Interviewer: The target is the PiggyBac transposable element-derived protein domain-containing protein from Aphanomyces astaci: MSQVYHAHSQHVEEADDSPTPVIDSFFSQGGNASLSTMTNFTLSEFESIWAIVESAMVTTWTMGRGRKSMTSPKDAFFMAMSVLKHCNAWDKHALDYKMKAPTFEKMIHRVFDTVEPILYEHFVKPISMTR

The starting binder is: QNKKKREKMISELREERKEYKKRAKDYAEEVKEEVKKNGDDDEDDIVKDVKHFLKILLMELLISFIKYFL

In silico complex, binder last:
């Protein structure tokens, strides 16, 4: 499976390495039920929203100076959605994902800063007359 | 029918976004007044924390709207 890559156009498939280990871990636990528990979205729904923000997220995650984040942009978006659903304290969320709280909080706000204008433009802006 | 409902919800989301921005501005002014009275040097951090919290509320609203129409 063949076509699963961090770039949807093409990439190398690895059996033991997942480009999205956080998402894969929850999906392996209980499929859509587990993802919905964490985020309110099934995999299909999550993928639909991700497709809209993917280019900006990947650019933001790869164009920064220094070493790349240990968390893939798609996993970071998933984690941000779980923060929005559960609204726990930052330390609780960070502990659940085995991250330090300041690092986790910065990551989530980076996700929000990146995706909010894109999602607003796509779904809400008046001159966008799509469904 | 579905188009009319979508347009109504978009209008409501625009209004909530405007109200959110107004509330964020008003709250930042209240914090500045409180910091001024107490002589606190942490004004920028307090304002930043409030802006982050309010952005989370805006994101919740936006994502809920999107879920409704998926």
């Amino acid at each position: 499976m063949s076509q699963v890559y961090h770039a949807h156009s093409q990439h190398v498939e690895e059996a033991d390495d997942s480009p999205t280990p956080v998402i894969d871990s929850f999906f392996s636990q209980g499929g859509n039920a587990s993802l919905s528990t964490m985020t309110n979205f099934t995999l299909s729904e999550f993928e639909s929203i991700w497709a809209i923000v993917e280019s900006a997220m990947v650019t933001t995650w790869t164009m920064g100076r220094g070493r790349k984040s240990m968390t893939s942009p798609k996993d970071a978006f998933f984690m941000a959605m779980s923060v929005l659903k559960h609204c726990n304290a930052w330390d609780k969320h960070a502990l659940d994902y085995k991250m330090k709280a300041p690092t986790f909080e910065k990551m989530i706000h980076r996700v929000f800063d990146t995706v909010e204008p894109i999602l607003y433009e796509h779904f809400v802006k008046p001159i966008s007359m799509t469904r | 029918q579905n188009k009319k409902k979508r347009e109504k919800m978009i209008s409501e989301l625009r209004e909530e976004r405007k109200e959110y921005k107004k509330r964020a501005k008003d709250y930042a002014e209240e914090v500045k007044e409180e910091v001024k009275k107490n002589g606190d040097d942490d004004e920028d951090d307090i304002v930043k924390d409030v802006k982050h919290f309010l952005k989370i509320l805006l994101m919740e609203l936006l994502i809920s709207f999107i879920k409704y129409f998926l």

Designer: Every structure and outcome here is a computed prediction, with nothing measured in a lab.

Interviewer: What does the first step, K55R+E60Q in the binder's second helix, do?

Designer: No change is predicted, so the starting design remains the template, the best design so far. Arginine keeps lysine's positive charge, its salt bridge to target Asp113 and its contact with target Phe112. Gln60 rests against target Leu84 as glutamate does, adding a backbone hydrogen bond without evident benefit.

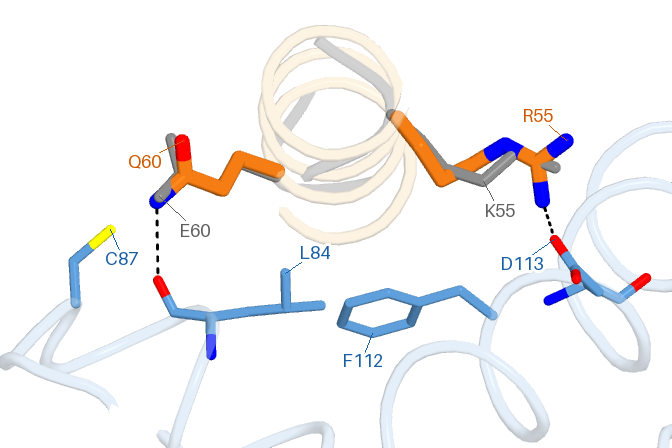
K55R+E60Q is shown with old side chains gray, new ones orange, and target Leu84, Cys87, Phe112 and Asp113 blue. Dashes in these pictures mark polar contacts in a single prediction; the discussion ignores those that don't recur across predictions.

Interviewer: And serines at the same positions, K55S+E60S?

Designer: Again the prediction is level, and the template stays. The short serines only graze the target, the salt bridge to its Asp113 disappears, and binder Ile56 leaves target Phe112. Neither long side chain seems essential here.

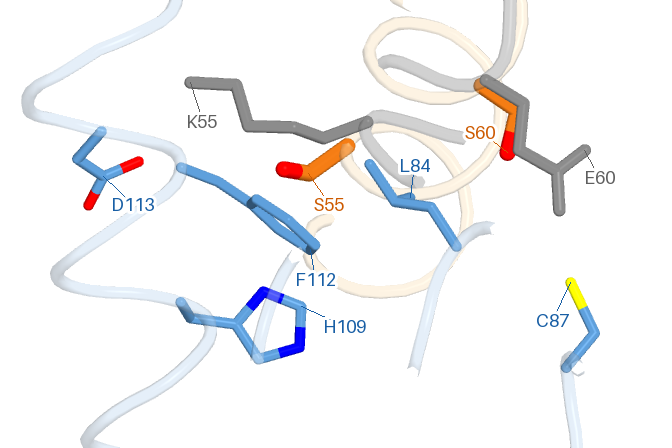
K55S+E60S appears with target Leu84, His109, Phe112 and Asp113.

Interviewer: How does D41S+I63F fare?

Designer: It is predicted to be neutral and is not kept. Binder position 41 lies in a loop, with no lasting target contact either way. In the second helix, Phe63 retains isoleucine's contacts with target Phe41, Met81 and Leu84 and also reaches Ile49, Phe77 and Leu119. This hydrophobic patch appears to have room for a ring, although binder Leu62 loses touch with target Leu119.

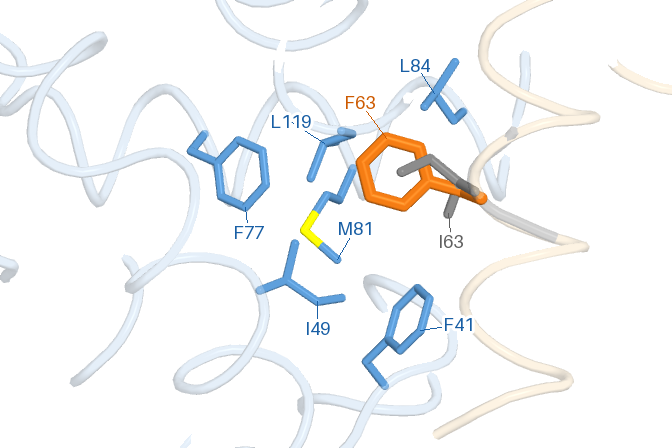
I63F is shown among target Phe41, Ile49, Phe77, Met81, Leu84 and Leu119.

Interviewer: What about I63M alone?

Designer: The prediction holds steady, as does the template. Flexible, nonpolar methionine still meets target Phe41 and Met81 but gives up Leu84, while binder Ile10 comes away from target Val124. The patch seems to accept several hydrophobic shapes.

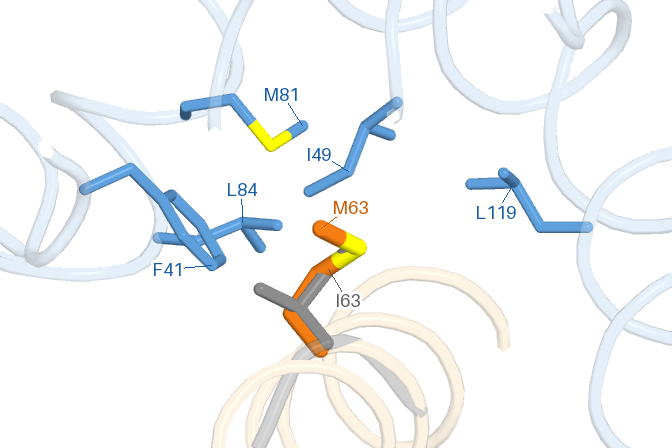
I63M appears with target Phe41, Met81 and Leu84.

Interviewer: What happens with I10Q, in the first helix?

Designer: That brings a predicted gain and becomes the template. Isoleucine simply leans on target Val124. Glutamine keeps that contact and adds a hydrogen bond to the backbone of target Phe123. Its amide may help by satisfying a backbone group near the end of a target helix, which isoleucine's side chain cannot do.

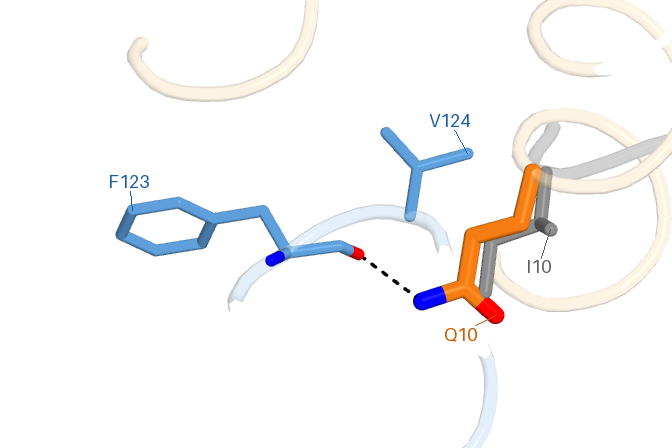
I10Q is shown beside target Phe123 and Val124.

Interviewer: And K67N, near the end of the second helix?

Designer: The predicted loss is large, so Lys67 stays. That lysine forms a salt bridge with target Glu45, lies against Phe41 and hydrogen-bonds to the backbone of target Asn40. Short, neutral asparagine probably cannot do all these jobs, but the variant has no reliable placement from which to read its contacts.

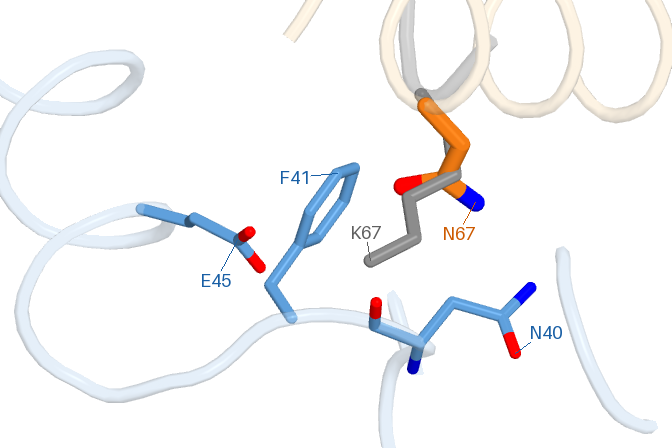
K67N appears with target Asn40, Phe41 and Glu45.

Interviewer: What comes of L58M, midway along that helix?

Designer: It makes no predicted difference and is left out. Both side chains rest on target Glu116. Binder Met59 and Leu62 pick up contacts with target Val115 and Tyr120 respectively, to no apparent advantage.

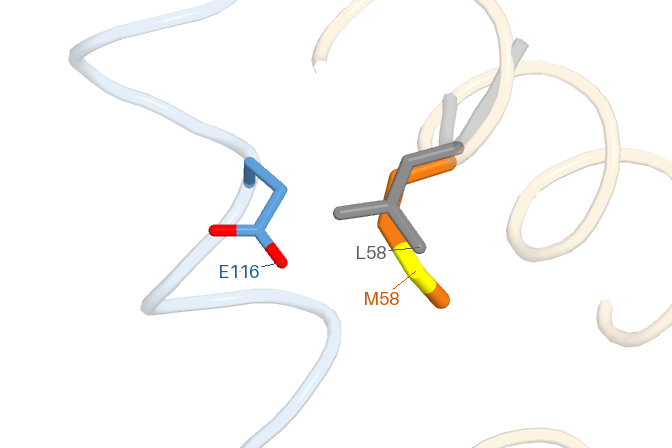
L58M is shown beside target Glu116.

Interviewer: How about Q10Y+K55W, one mutation in each helix?

Designer: The pair gives a large predicted loss and is dropped. In the template, Gln10 bonds to the backbone of target Phe123, and Lys55 pairs with target Asp113 and Glu116. Bulky aromatics replace both the amide and the charge. The variant cannot be placed with confidence, and this step cannot divide the blame.

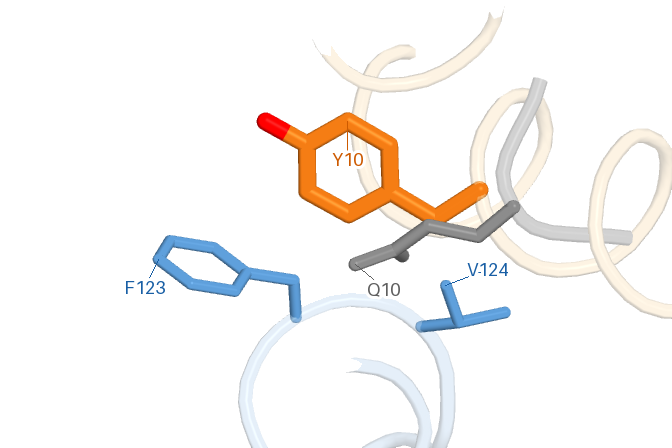
Q10Y, laid onto the earlier design's pose, appears with target Phe123 and Val124.

Interviewer: What does I56T+I63M do in the second helix?

Designer: Neither a gain nor a loss is predicted, so the template stands. Binder Ile56 touches target Trp90, His109 and Phe112, whereas the smaller, more polar threonine reaches only Phe112. Met63 keeps isoleucine's partners and adds target Ile49. The effects might offset each other, but that is uncertain.

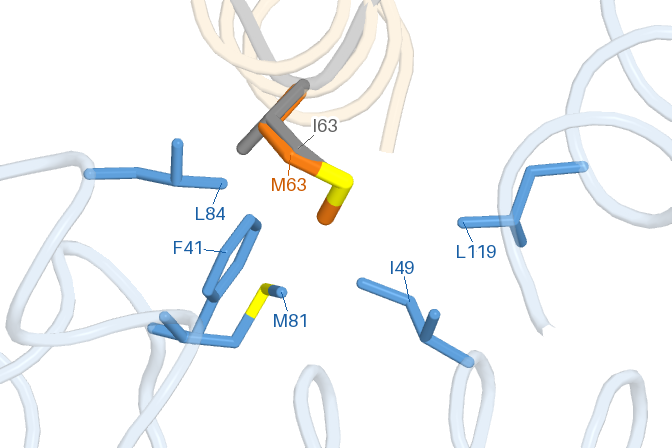
I63M is shown among target Phe41, Ile49, Met81 and Leu84.

Interviewer: And R14M+K51Y, in the first and second helices?

Designer: A predicted gain carries both into the template. Arg14 contacts target Tyr120 and Pro126 and bonds to the Val124 backbone, while Met14 just brushes Tyr120. Tyr51 grazes target Asp113, where Lys51 has no stable partner.

Elsewhere, binder Gln10 moves its hydrogen bond to the backbone of target Val124. Binder Lys55 now lies against target His109 and bonds to it, as binder His52 loses its bond and Ile56 its contact there. These exchanges do not clearly explain the gain, and neither mutation can claim it alone.

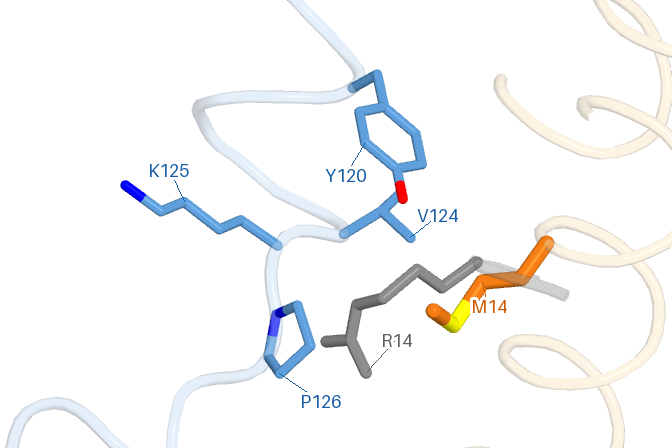
R14M appears with target Tyr120, Val124, Lys125 and Pro126.

Interviewer: What does Q10Y do by itself?

Designer: It causes a large predicted loss, so glutamine remains. Tyrosine sits against target Val124 without the backbone hydrogen bond, and binder Lys55 loses its bond to target His109. A slender amide seems to suit this site better than a large ring.

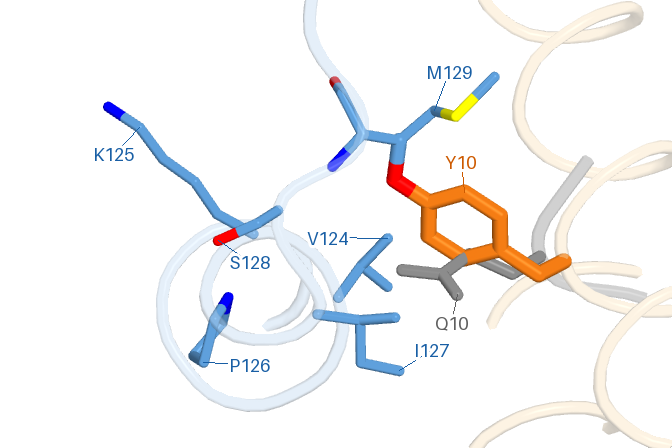
Q10Y is shown beside the target stretch from Val124 to Met129.

Interviewer: How does I56T+E60Q turn out?

Designer: A loss is predicted, and the pair is set aside. In this template, Ile56 lightly touches target Leu84, Trp90 and Phe112, while Thr56 settles on Phe112 alone. Position 60 meets target Leu84 and Cys87 with either side chain. E60Q is part of an earlier neutral pair, but so is I56T, and the contacts do not settle the cause.

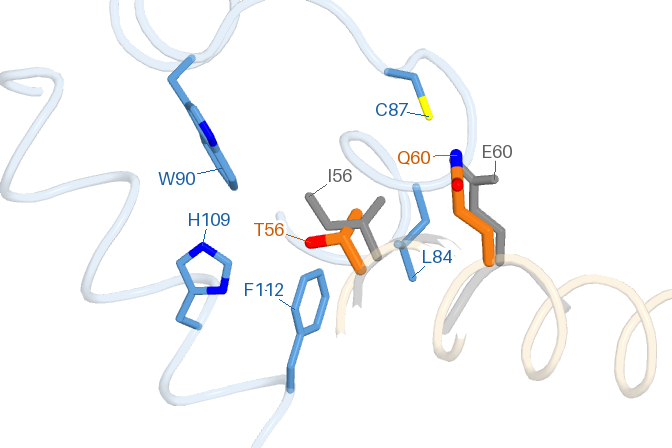
I56T+E60Q appears with target Leu84, Cys87, Trp90, His109 and Phe112.

Interviewer: What about R17I, back in the first helix?

Designer: The prediction is essentially unchanged, and the template keeps arginine. Isoleucine retains contact with target Tyr120 and adds Val124 but cannot form the salt bridge to Glu116. Binder Lys21 takes over that bridge, which may compensate. The hydrogen bonds from binder Gln10 and Lys55 also vanish here, so their absence alone may not explain the Q10Y result.

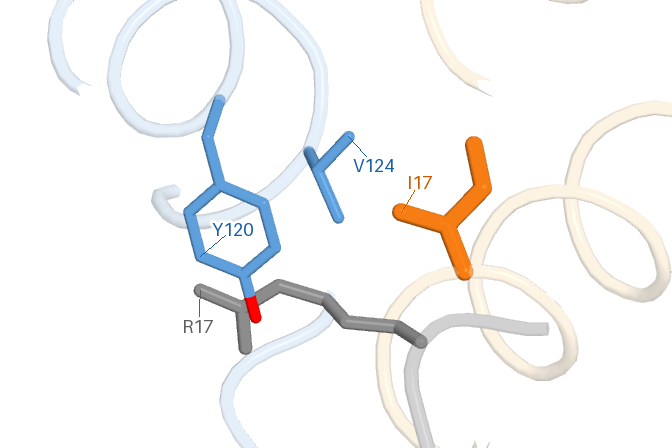
R17I is shown with target Tyr120 and Val124, with the old binder laid onto the new pose.

Interviewer: And Q10Y+F65Y?

Designer: That step is a large predicted loss and is not kept. Tyr10 again gives up the backbone hydrogen bond, resting on target Val124 and Ser128. In the second helix, Phe65 lies against target Phe123 and Val124, whereas Tyr65, with its added hydroxyl, trades Phe123 for Ile127. Q10Y alone already does badly, so the effect of F65Y is unclear.

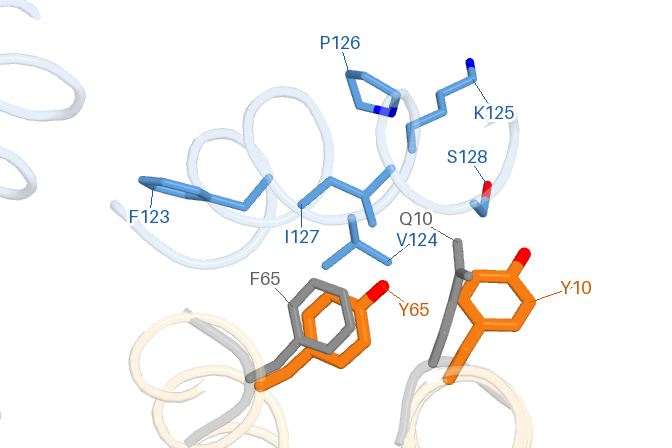
Q10Y+F65Y appears beside the target stretch from Phe123 to Ser128.

Interviewer: What comes of Y20T+E60Q?

Designer: The predicted loss is large, leaving the template as it is. Tyr20, in the first helix, only skims target Asp113, and threonine makes no lasting contact. Gln60 bonds to the backbone of target Leu84 but leaves Cys87. Binder Lys55 shifts from target His109 to Glu116, which binder Leu58 no longer touches. The tyrosine ring may support the binder's own helix packing, but this pair does not isolate it.

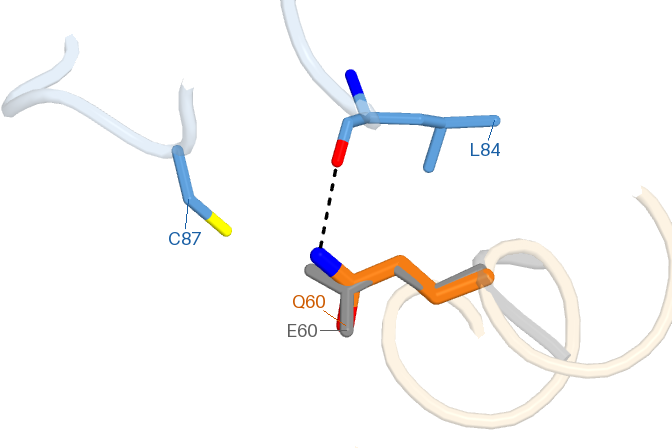
E60Q is shown with target Leu84 and Cys87.

Interviewer: How does D40N+I63M fare?

Designer: It yields a predicted gain, and both mutations join the template. Met63 keeps target Phe41 and Met81 and exchanges Leu84 for Ile49, which binder Leu70 releases. D40N removes a negative charge from a binder loop that has no stable target contact before or after. Since I63M alone is neutral in the starting design, the gain may depend on Asn40 or on the mutations kept since then. The contacts do not say which.

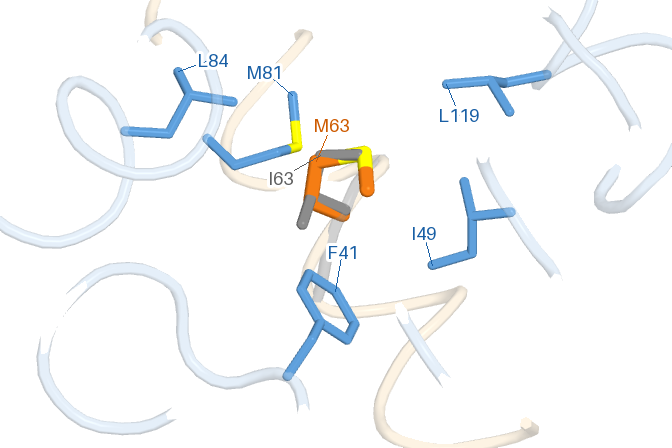
I63M appears among target Phe41, Ile49, Met81, Leu84 and Leu119.

Interviewer: What happens with L13M+Y51E?

Designer: A large predicted loss rules the pair out. Position 13, in the first helix, rests on target Val124 either way. Glu51 loses tyrosine's light contact with target Asp113, and its negative charge may be unwelcome near that acid. Binder Arg6 and Lys55 also lose their hydrogen bonds to the target, and binder Gln10 returns its bond to the backbone of target Phe123. Either mutation could be responsible.

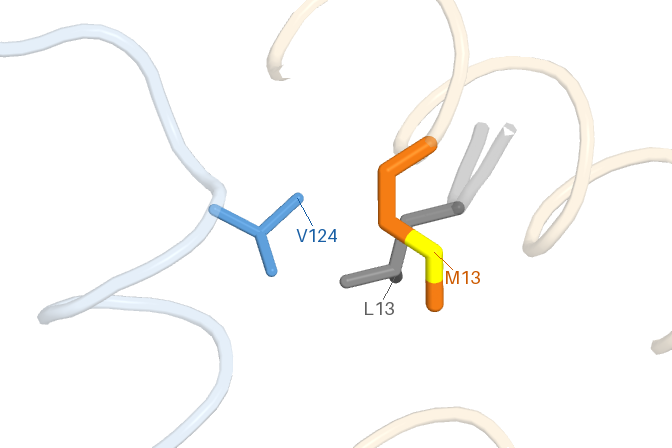
L13M is shown beside target Val124, with the old binder laid onto the new pose.

Interviewer: And I56T on its own?

Designer: Here it brings a large predicted loss, so isoleucine stays. Ile56 lies against target Trp90, while threonine meets Phe112 instead, and binder Lys55 loses both its contact and its bond with target His109. The larger nonpolar side chain may help seat this part of the helix. That need seems to depend on the surroundings, since Thr56 with Met63 is tolerated in an earlier template.

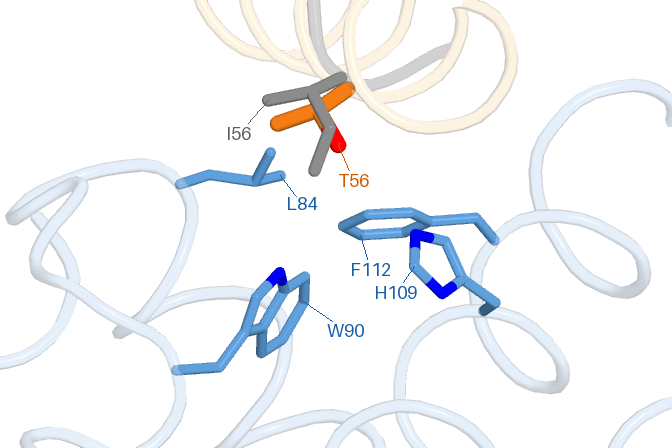
I56T appears with target Leu84, Trp90, His109 and Phe112.

Interviewer: Which design is best overall?

Designer: The template carrying I10Q+R14M+D40N+K51Y+I63M shows a large predicted gain over the start and has a confidently modelled interface. Its sequence is: QNKKKREKMQSELMEERKEYKKRAKDYAEEVKEEVKKNGNDDEDDIVKDVYHFLKILLMELLMSFIKYFL

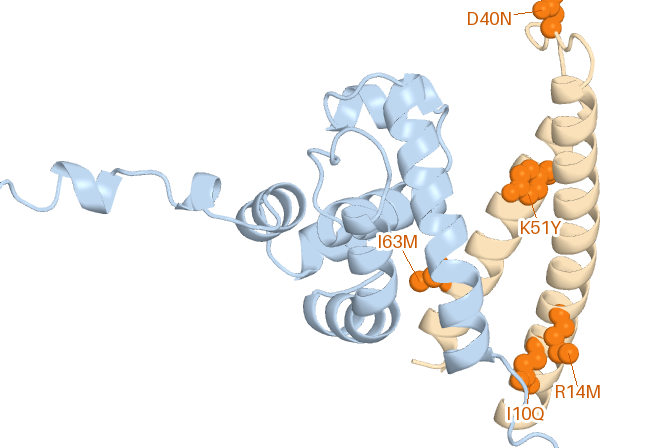
The whole final complex is shown with the target pale blue, the binder pale orange, and the side chains that differ from the start as orange spheres.

Interviewer: So what does this target want from a binder?

Designer: The predictions favor a nonpolar face on the binder's second helix, where Met59, Leu62, Met63, Phe65 and Ile66 cover target residues including Phe41, Ile49, Met81, Leu84, Phe112, Leu119 and Val124. Position 63 accepts isoleucine, phenylalanine or methionine, while the best design prefers isoleucine to threonine at 56, against target Trp90. They also favor a long, positive lysine at 67, reaching target Glu45 and the Asn40 backbone.

On the first helix, they favor glutamine at 10, bonding to the target backbone at Phe123 or Val124. Binder Met14 and Tyr51 are supported only as a pair, as are Asn40 and Met63. The salt bridges from binder positions 17 and 55 look dispensable in the templates where they are neutrally replaced.

The predictions argue against tyrosine at 10, asparagine at 67 and, in the best design, threonine at 56, as well as the pairs Y20T+E60Q and L13M+Y51E. Extra contacts alone do not ensure a predicted gain.